# Fitting a minibinder to ribosomal protein L6

An isoleucine near the C-terminus of the target, ribosomal protein L6 from the Chlorella clade, is touched by both helices of the 63-residue starting binder. The rest of the site includes a largely hydrophobic sheet, nearby loops and several basic side chains.

Target sequence: MKSKLHHHLFQIPDMVTIEKKNHLLQFSGPLGHTYFNLNKMDPKGLGGISVNQEKNQLELLSSSKSFFGLFKKLIENKIIGVTRGFLVYLKIVGIGYRASLDNDNLLIKLGYSHDLIYRIPSSIKLFLLDPTVICIFGIDKNQTTQIAAKIRNLRRPSPYKGKGIRLVNEQILLKQGKKK

Starting binder: MKKLTKEEREKRIEKVADEYAKIFFAILKEFLGKKFPYTEEEIKEWAKEEVKEQVEFLEKQDQ

Co-folded model of the target and the binder:
Amino acid sequence: MKSKLHHHLFQIPDMVTIEKKNHLLQFSGPLGHTYFNLNKMDPKGLGGISVNQEKNQLELLSSSKSFFGLFKKLIENKIIGVTRGFLVYLKIVGIGYRASLDNDNLLIKLGYSHDLIYRIPSSIKLFLLDPTVICIFGIDKNQTTQIAAKIRNLRRPSPYKGKGIRLVNEQILLKQGKKK
Amino acid sequence: MKKLTKEEREKRIEKVADEYAKIFFAILKEFLGKKFPYTEEEIKEWAKEEVKEQVEFLEKQDQ
């Protein structure tokens, strides 16, 4: 009985370089560099990864459907990260709630007795459009989303309305009107 | 409760995507400078993708 072999061929963008050296798969683009450690990410050797520099293509093969799906997404995210980056846009809601920057520290007033302080990693660009709008930008999707989640969790609002820090996109899903 | 129409939801998605596109543009221009390789249309498409992905994620959490 033949097992199904999953296959995907990535066309590498002109501005991206992908190199496989030993156990490292390195991605380089206009926004910077990032990598996988294949010994950590694929310890069982479930994936066949080859880079064709002449055709500017990366080939992913695996007989494991779950590994194939996971690794395909991870590769996509690395390419996006070094070319476009990832952006998370947070809104602070509440009277007197606001944020400010002090060097590498995000200072947030959320109605607690003391200011909350969050140290910004050097790999992330965080800036304020105004004291209630926090923008988080980075080349690593996981790090960017984790930092956004940590900041959001400093004070989470109710699902419908409330004071706290929410994703801007939550406003798209807000139910119109008030309860009667 | 009054529910959001498909037209109202799409209008909100488009409005938020426009805001994201401006931010993407500003950040990428700062990073890439004079060698900025992207068109405004490309960036608007990326912003729309990000907004739709985040909305889908939020909808799954709400169910």
């Amino acid at each position: 009985m033949k097992s199904k072999l999953h296959h995907h061929l990535f066309q590498i963008p002109d501005m991206v370089t992908i190199e496989k050296k030993n156990h490292l798969l390195q991605f380089s683009g206009p926004l910077g560099h990032t990598y996988f450690n294949l010994n950590k990410m694929d310890p069982k050797g479930l994936g066949g990864i080859s880079v064709n520099q002449e055709k500017n293509q990366l080939e992913l093969l695996s007989s494991s459907k779950s590994f194939f799906g996971l690794f395909k997404k991870l590769i996509e995210n690395k390419i996006i990260g070094v070319t476009r980056g990832f952006l998370v846009y947070l809104k602070i809601v509440g009277i007197g709630y606001r944020a400010s920057l002090d060097n590498d520290n995000l200072l947030i007033k959320l109605g607690y007795s003391h200011d909350l302080i969050y140290r910004i990693p050097s790999s992330i660009k965080l800036f304020l459009l105004d004291p209630t709008v926090i923008c988080i930008f980075g080349i690593d999707k996981n790090q960017t989303t984790q930092i956004a989640a940590k900041i959001r969790n400093l004070r989470r609002p109710s699902p419908y309305k409330g004071k706290g820090i929410r994703l801007v996109n939550e406003q798209i899903l807000l139910k119109q009107g008030k309860k009667k | 409760m009054k529910k959001l129409t498909k037209e109202e939801r799409e209008k909100r998605i488009e409005k938020v995507a426009d805001e994201y596109a401006k931010i993407f543009f500003a950040i990428l221009k700062e990073f890439l400078g004079k060698k900025f390789p992207y068109t405004e249309e490309e960036i608007k498409e990326w912003a729309k993708e990000e907004v739709k992905e985040q909305v889908e994620f939020l909808e799954k959490q709400d169910q």

That isoleucine is I172. All structures and outcomes here are computed predictions, and none has been measured. Swaps always refer to the binder, and each mutant is built from and compared with the incumbent, the best design so far.

## The two helices and their partners

What happens to binding when the binder carries Y38Q/Q54T/V55A? In the connecting loop, Y38 touches target M15 and hydrogen-bonds to the backbone of target T83. In helix 2, Q54 hydrogen-bonds to target N169, and V55 rests on target I172 and L173.

Predicted binding deteriorates sharply, so the starting design stays. The mutant cannot be placed reliably on the target. Shrinking three contact residues at once may be too much, but their effects cannot be separated.

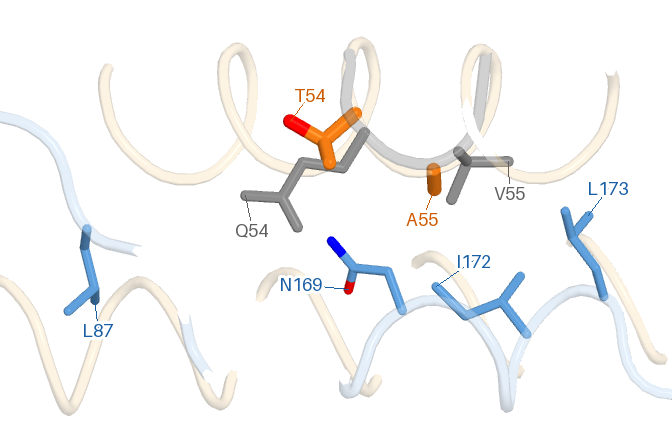
Q54T/V55A overlaid on the earlier pose near target L87, N169, I172 and L173, with old side chains gray, new ones orange and target residues blue. Throughout, dashed lines are the polar contacts of just the one model drawn; a bond that most other predictions lack is treated as absent in the text.

Should R9F be considered a gain-of-binding mutant? R9, in helix 1, only grazes target I172 and L173.

No, it is predicted to be neutral and is not kept. F9 settles against target I172, but other binder residues already cover that side chain, so there may be little to gain.

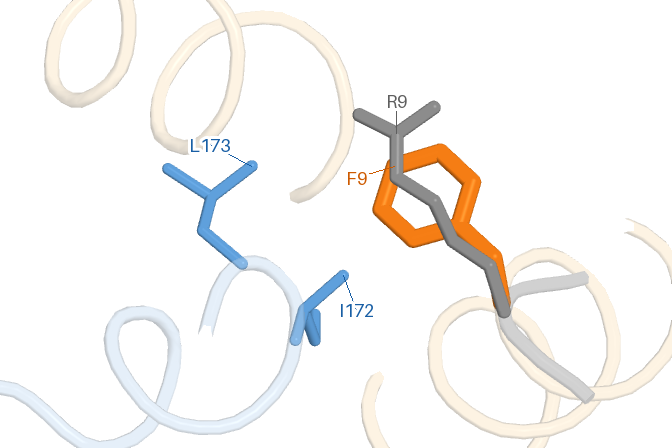
R9F beside target I172 and L173.

Is F24Y/E53D affinity-enhancing, affinity-reducing or affinity-neutral? F24 in helix 1 lies against target L87 and F137, while E53 in helix 2 forms a salt bridge with target K141.

It is affinity-neutral in the prediction, and the incumbent stands. Y24 keeps the packing and adds a hydrogen bond to the backbone of target G85, while the shorter D53 loses the bridge. The effects may cancel, or both may be small.

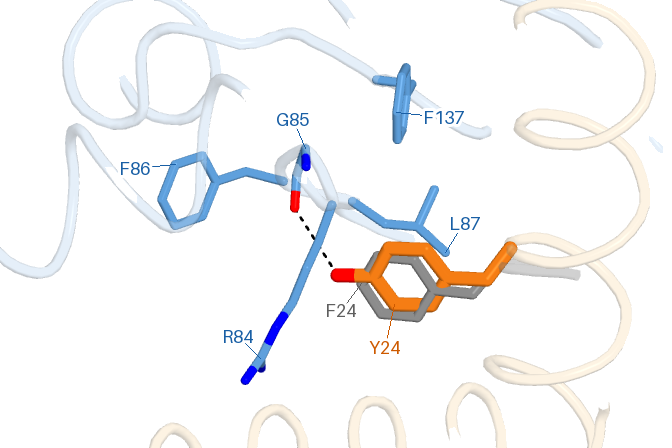
F24Y among target R84, G85, L87 and F137.

What happens if we go with M1A/Y38F/E53M? The N-terminal M1 brushes target K175, Y38 bonds to the backbone of target T83, and E53 pairs with target K141.

Modelled binding gets weaker, and the mutant is dropped. A1 meets target K175 and F38 still touches target M15, but the hydrogen bond goes with the hydroxyl. M53 cannot form a salt bridge, and binder E49 loses its own to target R84. These polar losses plausibly add up.

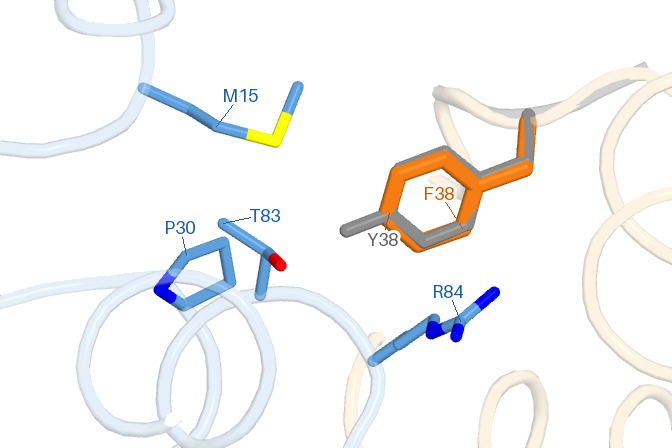
Y38F near target M15, P30, T83 and R84.

Would you expect R12N/I27A/E59K to help the binder engage? In helix 1, R12 hydrogen-bonds to the target backbone at Q171 and L174, and I27 sits on target F127 and F137. E59 in helix 2 touches target L173.

No, it is expected to hinder engagement, so the incumbent remains. A27 and K59 keep the same neighbours, but the shorter N12 retains only its packing against target I172. The lost backbone bonds may contribute, as may the loss of binder E49's bridge to target R84.

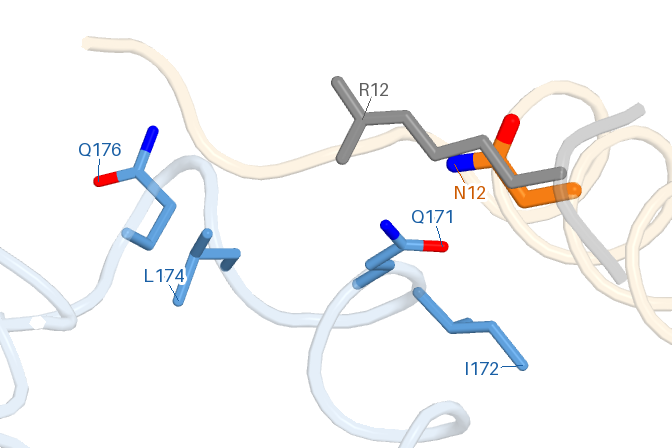
R12N beside target Q171, I172, L174 and Q176.

How does binding respond when the binder carries L58I? L58, in helix 2, leans on target N169, E170 and L173.

Predicted binding stays about level, and leucine is retained. I58 keeps those partners and reaches target L167, while binder V16 leaves target Q171. An equally large hydrophobic side chain seems to serve about as well.

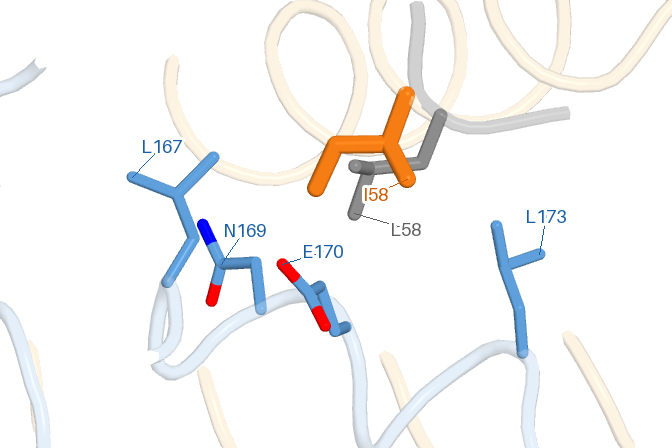
L58I with target L167, N169, E170 and L173.

## The target's tail, sheet and basic rim

Does L4Y/A26M count as a gain-of-binding mutant? L4, in the N-terminal loop, skims target I172, L174 and Q176. A26 in helix 1 has no lasting target contact.

Yes, it gains predicted binding and becomes the incumbent. Y4 lies along target I172 through K175, and M26 reaches target F127. Target K175 also gains a backbone hydrogen bond with binder K2 and a salt bridge with binder E8. Both larger side chains appear to cover unused surface, so neither takes sole credit.

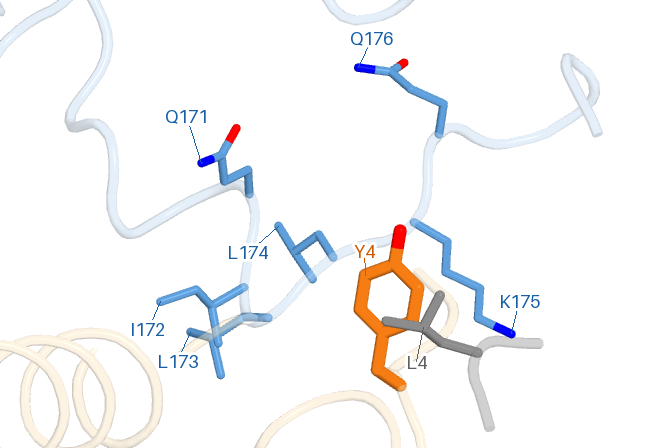
L4Y along target residues Q171 to Q176.

Does I27L/E53I/V55S enhance affinity, reduce it or leave it alone? I27 contacts target F127 and F137, E53 now bridges target K73 and K141, and V55 contacts target I172 and L173.

It reduces computed affinity and is set aside. L27 still meets both rings, but I53 loses the salt bridges, and S55 exchanges hydrophobic packing for a hydrogen bond to target N169. That bond must compete with water and probably cannot repay the losses.

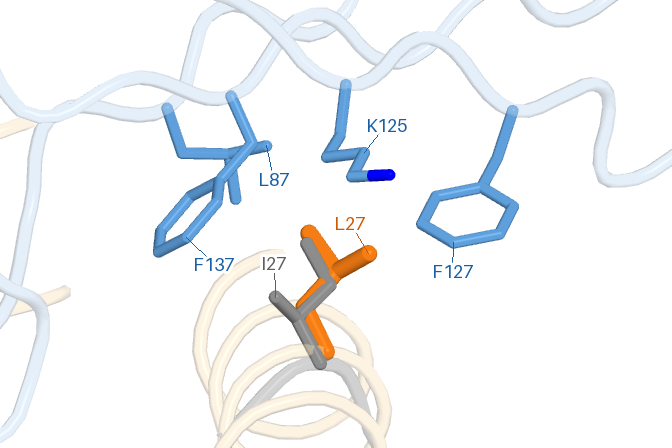
I27L near target L87, K125, F127 and F137.

What if we go with F31I? Binder F31, late in helix 1, presses against target L31 and F137.

Modelled binding improves, and the swap is carried forward. I31 touches target L31 and K125. A compact, branched side chain may fit better between the target's loop and sheet, though the contacts alone do not explain the gain.

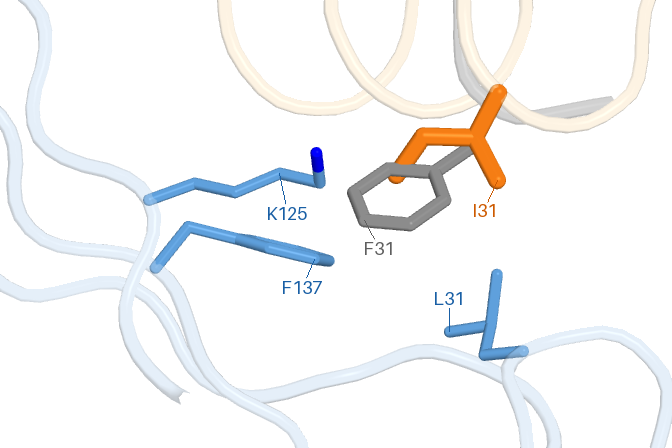
F31I among target L31, K125 and F137.

Should R9E/L32A/E53R help this binder engage the target? R9 now rests on target I172, L32 at the end of helix 1 covers target P30 and L31, and E53 pairs with target K73 and K141.

No, it is predicted to hinder engagement severely and is discarded. E9 hardly reaches target I172, A32 loses hold of the target loop, and R53 puts a positive charge beside target K141. Repulsion together with lost hydrophobic contact is a likely explanation.

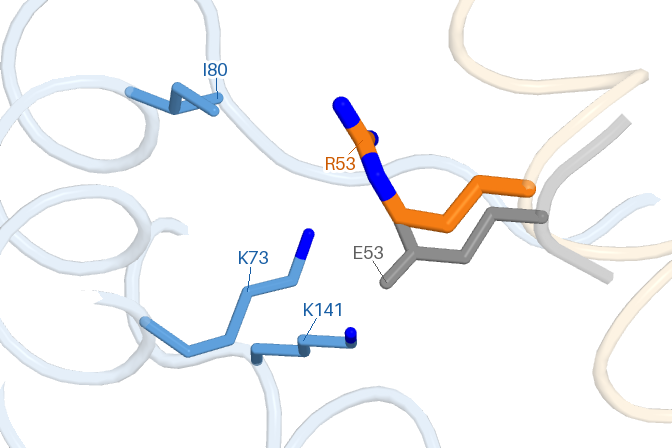
E53R near target K73, I80 and K141.

What happens to binding with K3I/I27T? K3, in the N-terminal loop, makes only glancing contact with target K175, while I27 lies on target F127 and F137.

Binding deteriorates in the prediction, leaving the incumbent in place. I3 remains peripheral and T27 still meets both rings, but binder I31 parts from target L31. Placing a hydroxyl against a nonpolar patch may be costly, although K3I could contribute too.

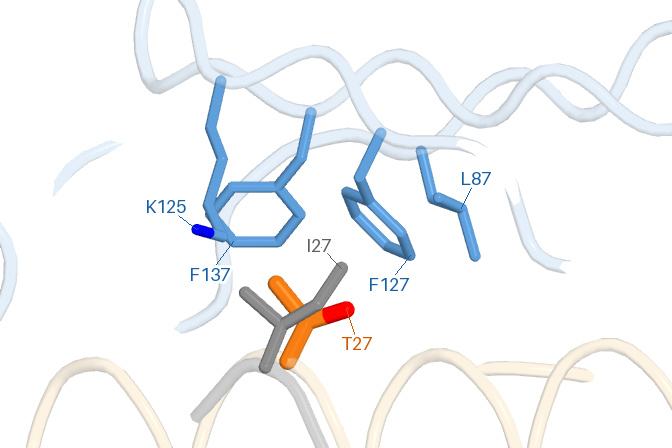
I27T beside target L87, K125, F127 and F137.

Is K3R/I23V/I27A a gain-of-binding mutant? K3 brushes target K175. In helix 1, I23 contacts target L87, Y89, L129 and C135, and I27, one turn along, contacts target F127 and F137.

Yes, predicted binding increases, and all three swaps are kept. R3 stays marginal, V23 gives up only target Y89, A27 still touches both rings, and binder M26 now reaches target L129. Smaller side chains may let the helix sit closer to the sheet. I27A also appeared in a losing mutant, so the accompanying swaps matter.

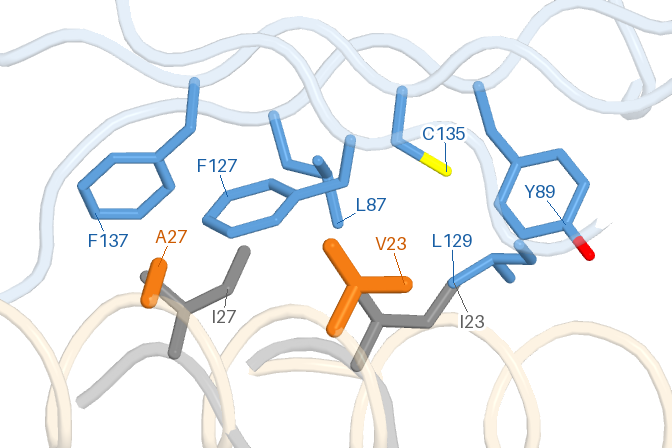
I23V/I27A facing target L87, Y89, F127, L129, C135 and F137.

How would you classify E53K/Q54E/L58V: affinity-enhancing, reducing or neutral? Along helix 2, E53 pairs with target K73, Q54 hydrogen-bonds to target N169 and the backbone of target L87, and L58 touches target N169 and E170.

It is strongly affinity-reducing in the model and is rejected. K53 has no stable partner, E54 keeps target N169 but loses the backbone bond, and V58 shifts to target E170 and L173. Reversing a charge near the target's lysines and losing a hydrogen bond could both hurt.

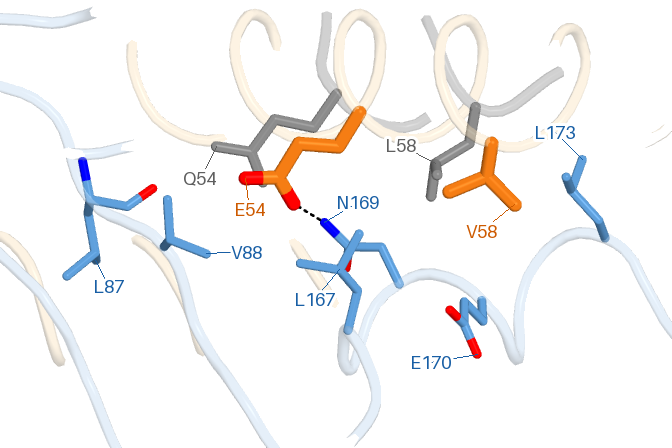
Q54E/L58V with target L87, N169, E170 and L173.

What becomes of binding if we choose K2E/L28Y/D62L? K2 pairs backbone to backbone with target K175, L28 in helix 1 touches target L31, and D62, late in helix 2, has no regular target partner.

Predicted binding improves, making this the incumbent. E2 keeps the backbone bond and adds salt bridges to target K175 and K178. Y28 holds target L31 while packing against target R84 and bonding to its backbone, and L62 finds target L174. Complementary charge, a hydroxyl and added hydrophobic surface may each contribute.

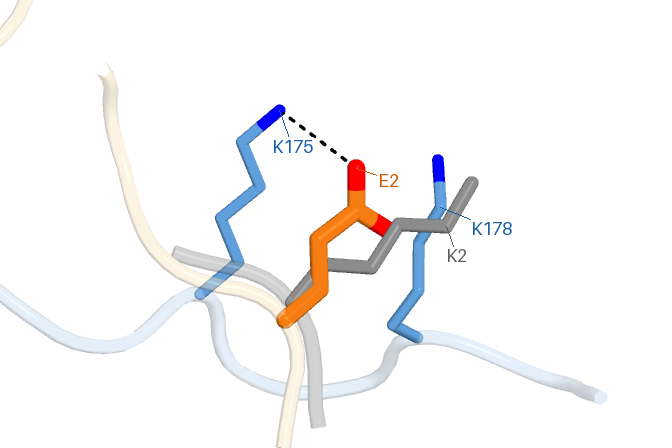
K2E beside target K175 and K178.

## Helix 1 and its neighbours on helix 2

Would you expect R9I/A27V/W46F to aid engagement? R9 lies against target I172 and L173, A27 against target F127 and F137, and W46 in helix 2 against target R84.

No, modelled engagement suffers, and the incumbent holds. I9 keeps only target L173, while V27 and F46 retain their partners. Binder M26 loses target L129, suggesting that valine's extra bulk may nudge the helix away from the sheet.

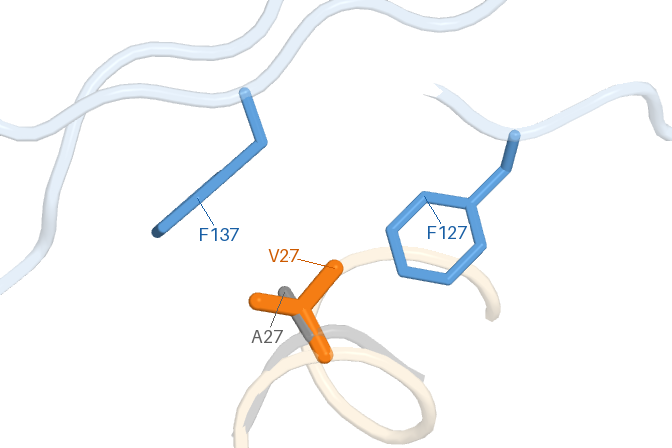
A27V against target F127 and F137.

What happens when the binder carries R9I/R12N/W46F? R9 and W46 have the contacts just described, and R12 now rests on target I172 without its original backbone bonds.

Predicted binding stays roughly level, so the swaps are not adopted. I9 touches target L173, F46 stays on target R84, and N12 hydrogen-bonds to the backbone of target I172. Since the previous mutant shares R9I/W46F, A27V looks like its liability, unless R12N is compensating here.

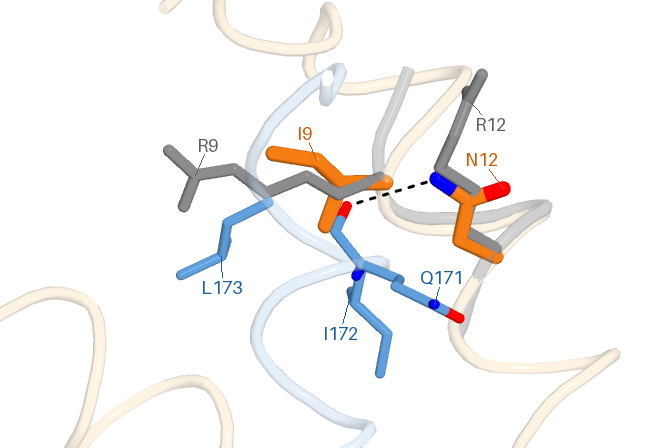
R9I/R12N near target Q171, I172 and L173.

Should A27L/E30R/W46F be considered a gain-of-binding mutant? A27 faces target F127 and F137, E30 in helix 1 forms a salt bridge with target K125, and W46 leans on target R84.

No, it loses predicted binding and is dropped. L27 and F46 keep their neighbours, but R30 disengages and binder M26 again loses target L129. The broken charge pair and added bulk over the sheet are both plausible causes.

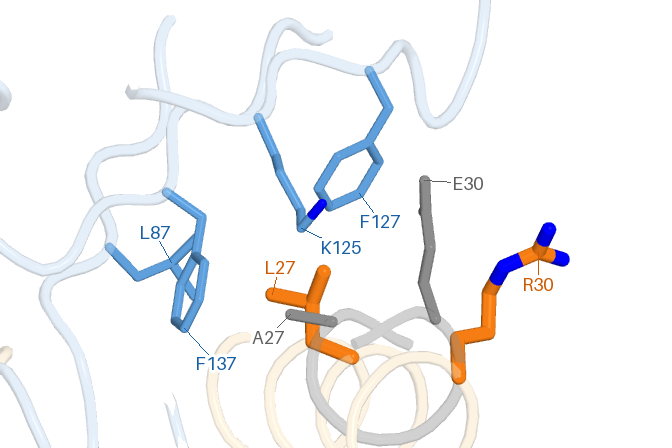
A27L/E30R beside target L87, K125, F127 and F137.

Is R9P/A27M/L58F affinity-enhancing, affinity-reducing or affinity-neutral? R9 contacts target I172 and L173, A27 target F127 and F137, and L58 target N169, E170 and L173.

Computed affinity falls steeply, and the incumbent stays. P9 scarcely meets target I172, M27 extends to target K125, and F58 keeps only target E170. Binder M1 loses target L174, and E2 loses its backbone bond to target K175. Proline may distort helix 1 and displace the loop before it, while the bulkier swaps may crowd the interface.

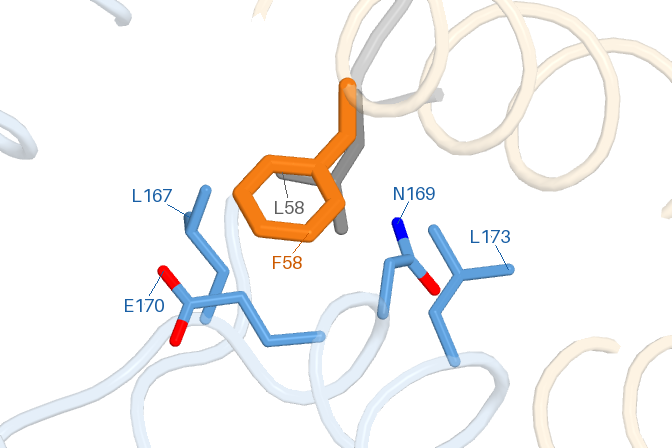
L58F near target L167, N169, E170 and L173.

## The whole interface

The best design combines K2E/K3R/L4Y/I23V/A26M/I27A/L28Y/F31I/D62L and is predicted to bind far better than the start.

Final binder: MERYTKEEREKRIEKVADEYAKVFFMAYKEILGKKFPYTEEEIKEWAKEEVKEQVEFLEKQLQ

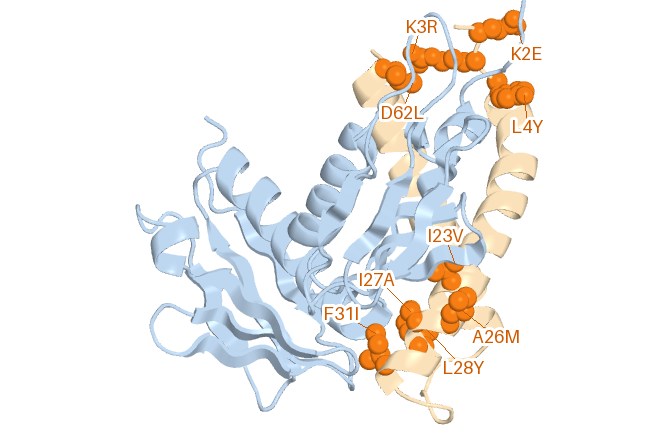
The final complex, with the target pale blue, the binder pale orange and side chains that differ from the start as orange spheres.

Along the target's tail, the predictions favor an acid at binder position 2 for target K175 and K178, tyrosine at 4 and leucine at 62, with the binder's N-terminal backbone free to hydrogen-bond. Hydrophobic binder residues I13, V16, V55 and L58 surround target I172 and L173, and isoleucine also serves at 58.

Over the sheet, they favor small valine and alanine at binder 23 and 27, flanked by aromatics at 20 and 24, methionine at 26 and isoleucine at 31. Binder L32 covers the adjacent target loop. Around the rim, they favor acids at binder 30, 49 and 53 facing basic target residues, and side chains at 28, 38 and 54 that hydrogen-bond to the target backbone.

The predictions argue against positive charge at binder 30 or 53, polarity or renewed bulk at 27, proline at 9, and trimming the hydrophobic side chains at 32 and 55. Only F31I was isolated as a gain, so most of these preferences are inferred from swaps made together.